Shaping a minibinder against an archaeal sulfite reductase

The target was a sulfite reductase from Archaea: MVPVNTRIIDVFEETNDVKSFLLENNLDEDPLPGQFYEIYVRGAGEIPISIASWRDGLLFSVKRVGYVTERLHGMKKGDILGIRGPFGNGFPEHRRHTVLIAGGIGLPPARSYIEYWLSKGSRNMQLLYGARTPSDIVYRRILQEWSNYIDVHITVDKGDKEWKGNVGVVTTIFHRIKDRESDFIIIGPEIMMKFSVMELKKLGVSEDNIYLSMERKMKCGFGICGHCNIGRYYVCKDGPVFKYSLIKDIPEVFH

The starting design was a 63-residue minibinder: MITQDDLYPIKEVFPDLELNKDMTKEEVKKVIKKAYDELDEEAKNDDSEDKHTLLAIMAQFLQ

Predicted complex (target, then binder):
Amino acid sequence: MVPVNTRIIDVFEETNDVKSFLLENNLDEDPLPGQFYEIYVRGAGEIPISIASWRDGLLFSVKRVGYVTERLHGMKKGDILGIRGPFGNGFPEHRRHTVLIAGGIGLPPARSYIEYWLSKGSRNMQLLYGARTPSDIVYRRILQEWSNYIDVHITVDKGDKEWKGNVGVVTTIFHRIKDRESDFIIIGPEIMMKFSVMELKKLGVSEDNIYLSMERKMKCGFGICGHCNIGRYYVCKDGPVFKYSLIKDIPEVFH
Amino acid sequence: MITQDDLYPIKEVFPDLELNKDMTKEEVKKVIKKAYDELDEEAKNDDSEDKHTLLAIMAQFLQ
């Protein structure tokens, strides 16, 4: 699949190291929540980025973490990218009360789920969101808006003088979980996901109800390159969303 | 004394720490504090999301 030339409609600064890019949608297929695209930056390379929203174009929120993302952060409204997608299996369908557990840059893909199912009339969701510091909280205005419709809880690893909310890792707000029979979708750093799974199991949550987004291992989108393996699975083809009960015994799951 | 409920999450996250069920809570905190200080120093030169998440988890057990 060849990248499609795509114009940047707008750029938003979310935090000092996260920007949102609104791209024109020149692709035939709409995404599902939890899917990703390959974004090609000329002269720099191609990176997988989870979809955040697709109301007015394709929205991506990108943390500056390496060479390609640094080059992407230097781009402006009107500049041209290449994109391919959507790729991935997406998040599980919304069948029951669902708890989204998001850490750091895991909030943008969680947004795709929340926005989609709110638009379908569901209020049957919770968001438990952890950021490193208050200044690292992404989507502050949107988080406030969501709190009018669903149960939203936010914690930071380290507070500041102005922060009056919870301080601690995301598992410190798991007592806010309303229903242990929910589906649980966990998106964030691998160690946060590992710790979250351990705490959910301690609370009696079934491993069949726990879903992980293994986005850090995404590569080509077609399962051809072989760089995205978890045991016998290709993350870019069979994932990036996996039911924990199916992958729990694979050694490299949290590596 | 540390309970199984306290020790199990610590050992799962930090398998390389020398922890056992005979340790007092203060003895466990000393081991974690040493690991925290070492990782915190390492993170100053080689930063990552996982290191900050580990530091935050360690801080939780040190309180």

The target's site combined a hydrophobic patch, including Ile191, Met192, Phe195 and Met198, with charged residues such as Lys63, Arg132 and Glu190. The binder met it with its first and third helices. All structures and binding outcomes here were computed, and none was checked by experiment.

The first candidate changed the binder's glutamate 12 to lysine, histidine 52 to methionine and leucine 54 to methionine. It was predicted to bind worse than the start. Glu12 had made a backbone hydrogen bond with target Lys194 and touched Met198, His52 had hydrogen-bonded to target Arg132, and Leu54 had rested on target Ile191. No reliable placement emerged, and the three effects could not be separated.

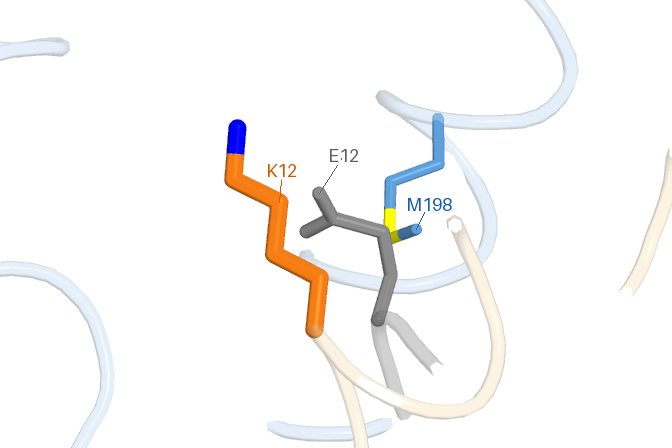
Glutamate 12 to lysine beside target Met198, with the old side chain gray, the new one orange and the target blue. Here and below, any dashes link polar atoms that lie close in one sampled model; only those that persist from model to model count as bonds in the text.

Changing serine 48 to aspartate, glutamate 49 to aspartate and aspartate 50 to asparagine strengthened the modelled interaction, and this candidate became the running best. Asp49 kept a salt bridge to target Lys63 and added one to Arg132, which the binder's Asp48 only grazed. Asn50 gave up a salt bridge to target Arg216 but hydrogen-bonded to the backbone of target Glu190 and Ile191. Removing a negative charge beside Glu190 may have helped, although no swap was isolated.

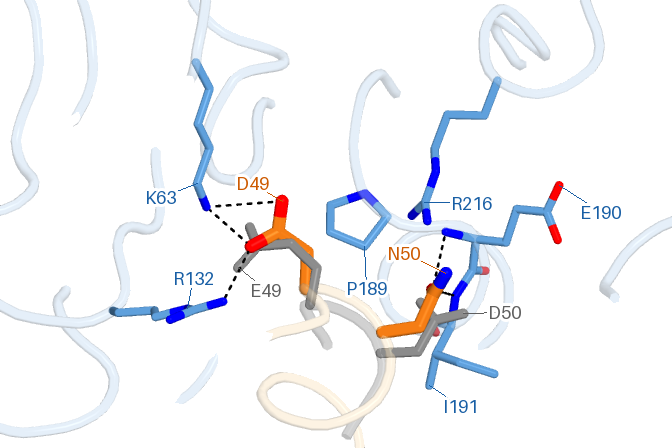
Aspartate 50 to asparagine and glutamate 49 to aspartate, with target Lys63, Arg132, Glu190, Ile191 and Arg216.

The next candidate combined glutamate 12 to aspartate, valine 13 to alanine, aspartate 48 to glutamate and glutamine 60 to histidine. It was far inferior by the score and had no dependable binding geometry. Shorter side chains at 12 and 13 might have withdrawn from target Phe195 and Met198, but either of the other swaps could also have been responsible.

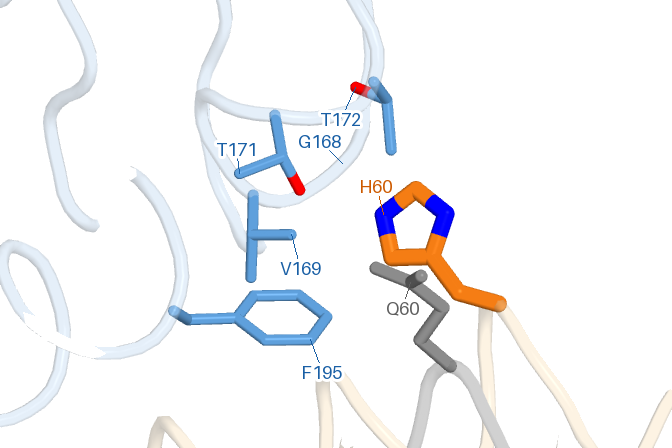
Glutamine 60 to histidine, overlaid on the earlier pose near target Val169, Thr172 and Phe195.

Swapping phenylalanine 61 to glutamine was predicted to be strongly deleterious. The binder's ring had lain against target Phe195, and without it the complex could not be modelled with confidence. A polar amide was probably a poor substitute for a broad aromatic surface on this hydrophobic patch.

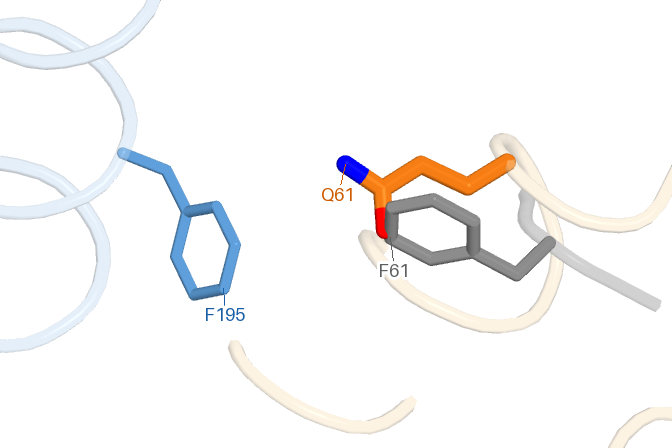
Phenylalanine 61 to glutamine beside target Phe195.

With valine 13 changed to leucine, the design was expected to be a stronger binder, and the swap was kept. Valine had touched target Phe195 and Met198. Leucine retained both and reached Lys194, while the binder's Tyr8 also met target Met198. The longer hydrophobic side chain seemingly filled the space more fully.

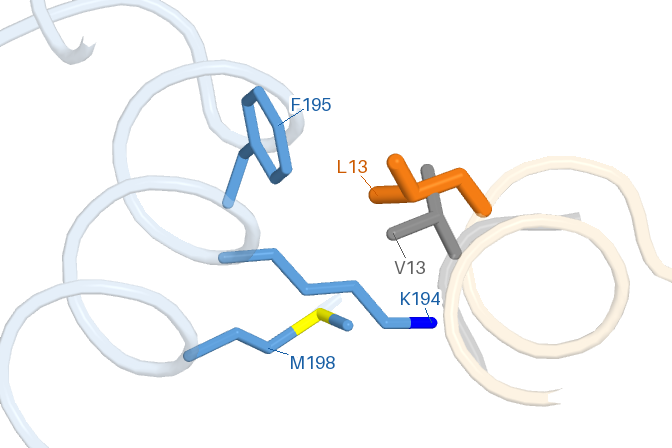
Valine 13 to leucine with target Lys194, Phe195 and Met198.

A candidate changing only aspartate 48 to glutamate was predicted to bind far worse. Asp48 had merely brushed target Arg132, so its contacts did not explain why one extra methylene left the binder's placement uncertain. The loop may have needed the shorter side chain for its shape. This swap could also have contributed to the earlier loss that included it.

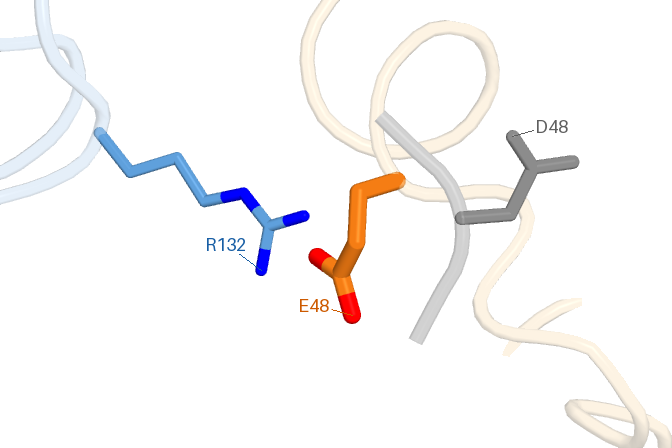
Aspartate 48 to glutamate, overlaid on the earlier pose beside target Arg132.

The swap of isoleucine 10 to leucine was predicted to be beneficial and entered the running best. Neither side chain, in the first helix, made a lasting contact with the target. Leucine generally suits a helix better than beta-branched isoleucine does, so the gain may have arisen within the binder.

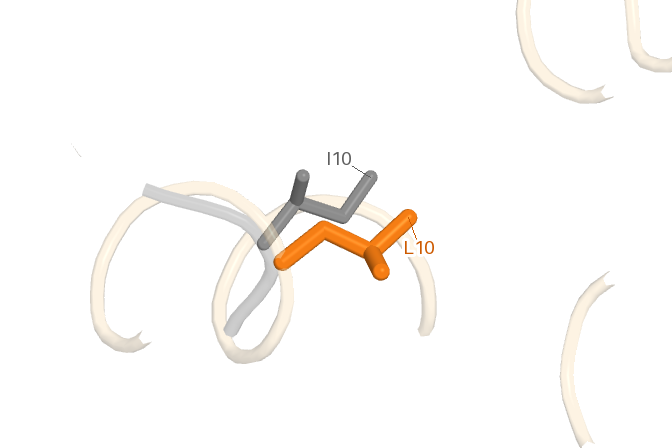
Isoleucine 10 to leucine, with no target residue close enough to draw.

Changing isoleucine 2 to valine was predicted to be neutral and was not retained. This loop position near the amino terminus stayed clear of the target with either residue.

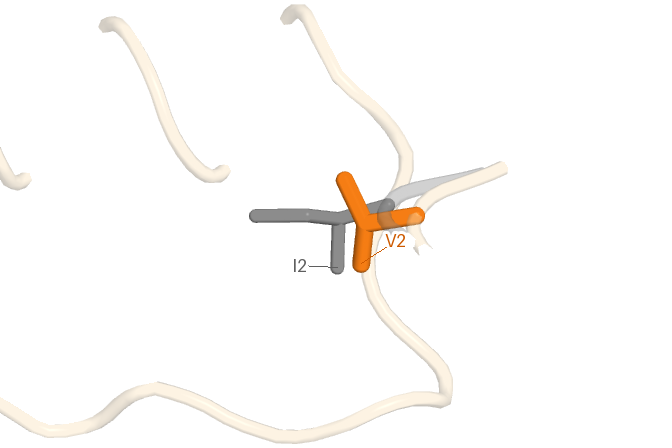
Isoleucine 2 to valine, with no target residue nearby.

When isoleucine 32 was changed to leucine, the candidate was superior by the score and became the running best. The position lay in the second helix and engaged the target neither before nor after. Contacts offered no explanation, though better internal packing was a possibility.

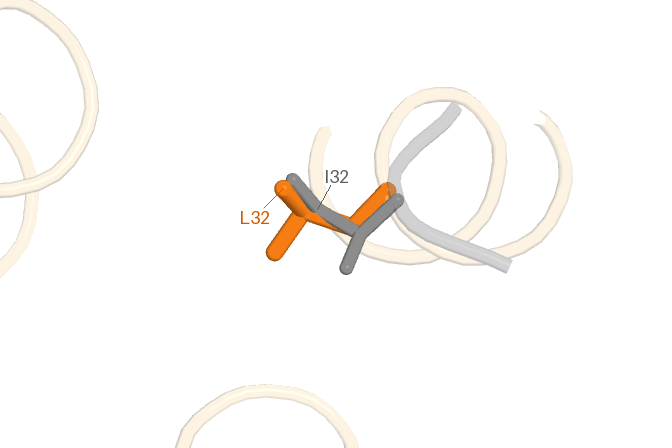
Isoleucine 32 to leucine, with no target residue in view.

Another candidate changed methionine 1 to glycine, aspartate 16 to glutamate, threonine 53 to alanine and leucine 55 to valine. The modelled interaction got stronger, and all four were carried forward. Only position 53 touched the target, trading Ile191 and Met192 for Pro189. Elsewhere, the binder's Leu13 left target Lys194 and gained Ile191. Target Arg132 lost its hydrogen bond with binder His52 but gained a backbone hydrogen bond with binder Asp47. The small alanine may have let the helix settle differently, but the credit belonged to the group.

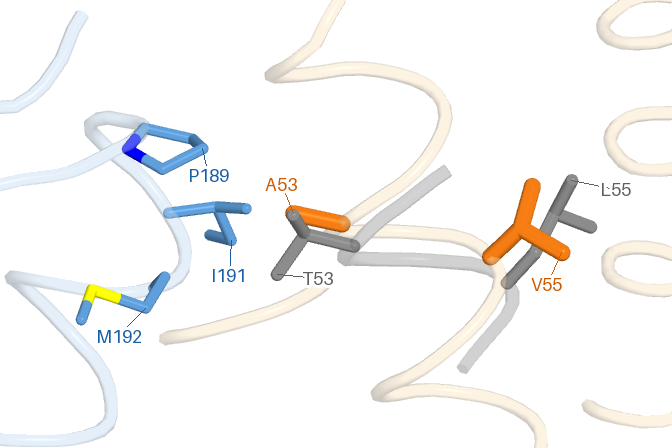
Threonine 53 to alanine and leucine 55 to valine, with target Pro189, Ile191 and Met192.

Together, asparagine 50 to isoleucine, histidine 52 to arginine and glutamine 60 to histidine gave a candidate expected to be a much weaker binder. It had no trustworthy docked arrangement. Isoleucine could not supply asparagine's side-chain hydrogen bonds to the target backbone, and arginine might have repelled target Arg132. Histidine could also have disturbed the fit against target Val169 and Thr172.

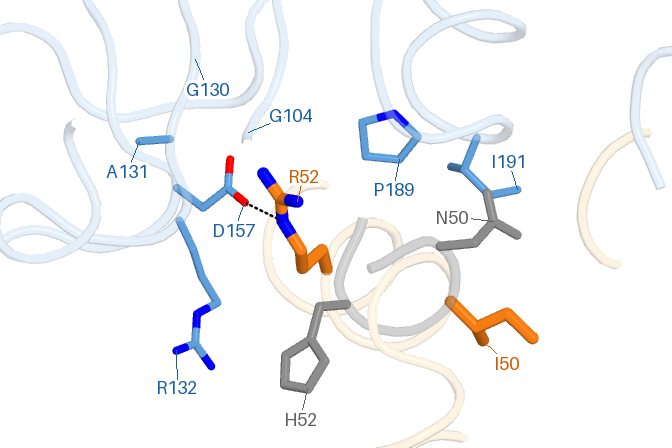
Histidine 52 to arginine and asparagine 50 to isoleucine, with target Arg132, Asp157, Pro189 and Ile191.

Swapping isoleucine 57 to alanine weakened the modelled interaction. Isoleucine, in the third helix, had spanned target Ile191 and Phe195, whereas alanine reached only Phe195. The binder's Leu13 and Asn50 also lost their packing against Ile191, although Leu13 regained target Lys194. Hydrophobic bulk at 57 thus appeared to support neighbouring contacts as well as its own.

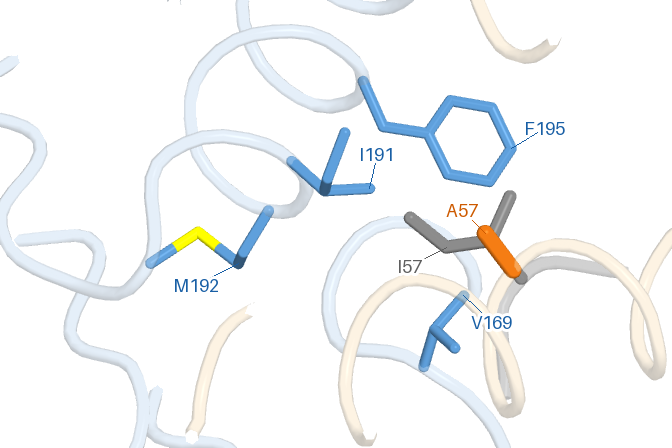
Isoleucine 57 to alanine with target Val169, Ile191, Met192 and Phe195.

A candidate changing leucine 19 to isoleucine was about level by the score and was set aside. Neither version of this loop residue engaged the target. The binder's Asp49 gained packing against target Lys63, without evident benefit.

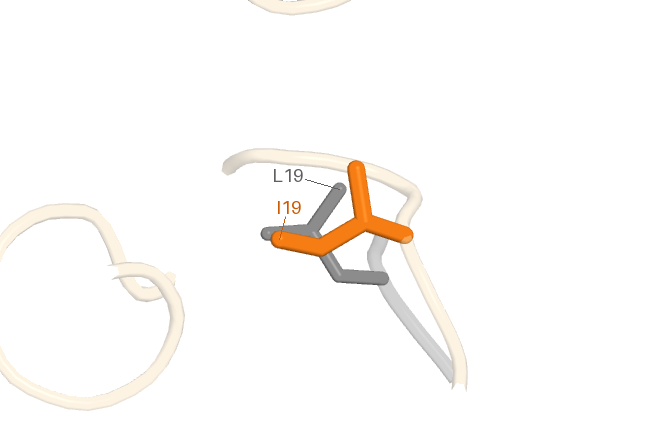
Leucine 19 to isoleucine, with no target residue nearby.

The combination of aspartate 47 to glutamine, aspartate 49 to leucine and glutamine 60 to leucine was predicted to bind far worse. Both aspartates had formed salt bridges with target Arg132, and Asp49 another with target Lys63. Removing both charges plausibly explained why no convincing complex emerged, though the swap facing target Val169 and Thr172 may have contributed.

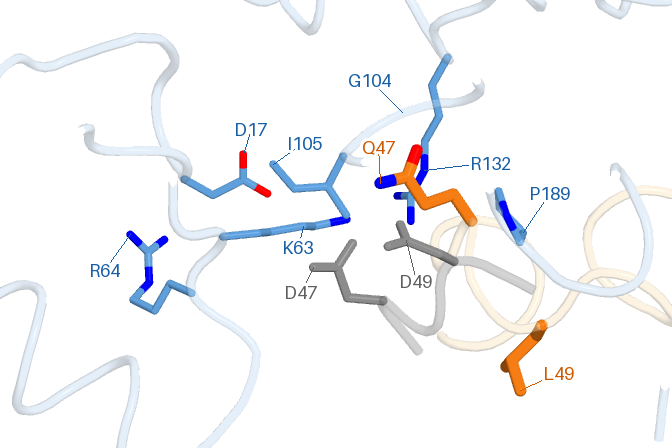
Aspartate 49 to leucine and aspartate 47 to glutamine, overlaid on the earlier pose near target Asp17, Lys63 and Arg132.

Changing lysine 30 to alanine left the modelled interaction essentially unchanged, and the running best stood. This second-helix position had no steady partner on the target either way, so its charge seemed dispensable. Packing between binder Asp49 and target Lys63 appeared again.

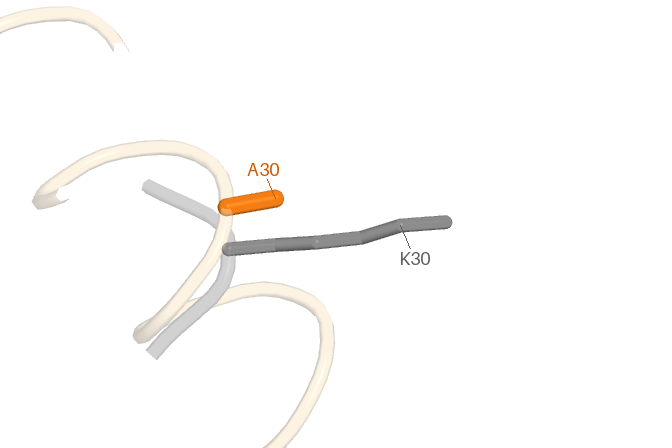
Lysine 30 to alanine, with no target residue in view.

The next candidate changed aspartate 47 to asparagine, aspartate 48 to threonine and glutamine 60 to phenylalanine. It was far inferior by the score. The binder shifted, with Asn47 hydrogen-bonding to target Asp17, Lys63 and Arg64, and Phe60 adding contact with target Phe195. However, positions 47 and 49 lost their salt bridges to target Arg132, and Thr48 had no lasting partner. The new contacts apparently could not make up for the loosened hold on that arginine.

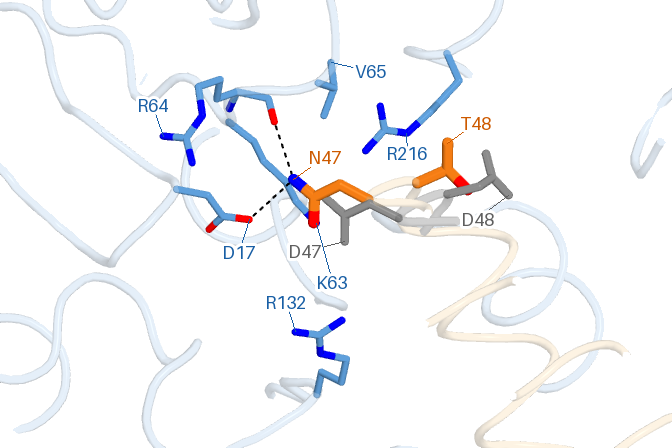
Aspartate 47 to asparagine and aspartate 48 to threonine, with target Asp17, Lys63, Arg64 and Arg132.

Swapping alanine 56 to serine was predicted to be neutral, so alanine stayed. Serine preserved the packing against target Asp157 and added a hydrogen bond to it. That bond may only have repaid the cost of taking two polar groups away from water.

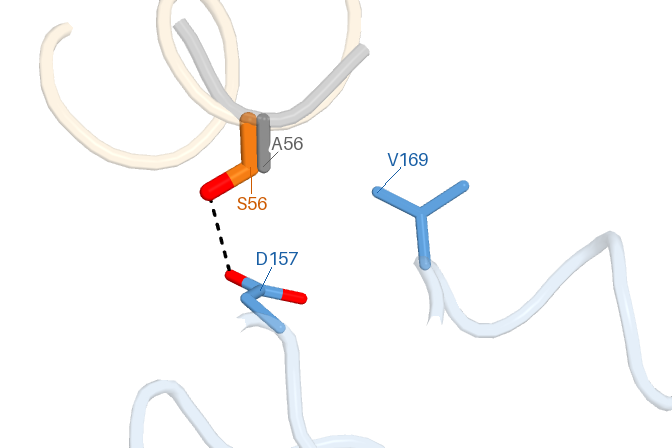
Alanine 56 to serine with target Asp157 and Val169.

A candidate combining leucine 7 to isoleucine, tyrosine 8 to leucine, leucine 19 to isoleucine and lysine 25 to alanine was predicted to bind better and was kept. None of these positions steadily touched the target before or after, so the effect was presumably indirect. The binder's Leu13 gained a backbone hydrogen bond with target Lys194, and its Asp49 packed against target Lys63. That packing had also appeared in neutral candidates, including the lone swap at 19, and was unlikely to explain the gain by itself.

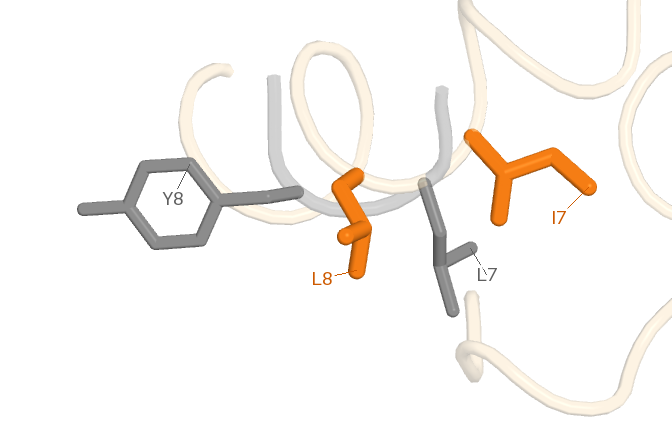
Tyrosine 8 to leucine and leucine 7 to isoleucine, with no target residue nearby.

This candidate was the overall best, with a confidently modelled interface, and it was predicted to bind far better than the start: GITQDDILPLKELFPELEINKDMTAEEVKKVLKKAYDELDEEAKNDDDDNKHALVAIMAQFLQ

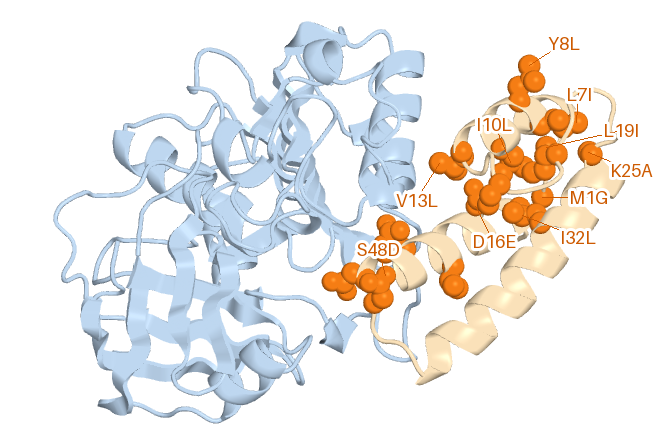
The whole final complex, with the target pale blue, the binder pale orange and side chains that differ from the start as orange spheres.

The predictions favored a binder that covered the target's hydrophobic helix with substantial nonpolar side chains. The binder's Leu13, Leu54, Ile57 and Phe61 together met target Ile191, Phe195 and Met198. Single swaps supported leucine over valine at 13, isoleucine over alanine at 57 and phenylalanine over glutamine at 61.

Beside that patch, the favored designs placed aspartates at 47 and 49 against target Lys63 and Arg132, and a neutral asparagine at 50 against the backbone of target Glu190 and Ile191. Small residues at 53 and 56, with Glu12, His52 and Gln60, completed the binder's contact surface, though the evidence for most of these choices came from grouped swaps. Leucines at 10 and 32 helped from outside the interface. The predictions argued against shrinking position 57, making 61 polar or lengthening Asp48 to glutamate, and, less directly, against removing the negative charges that faced target Arg132.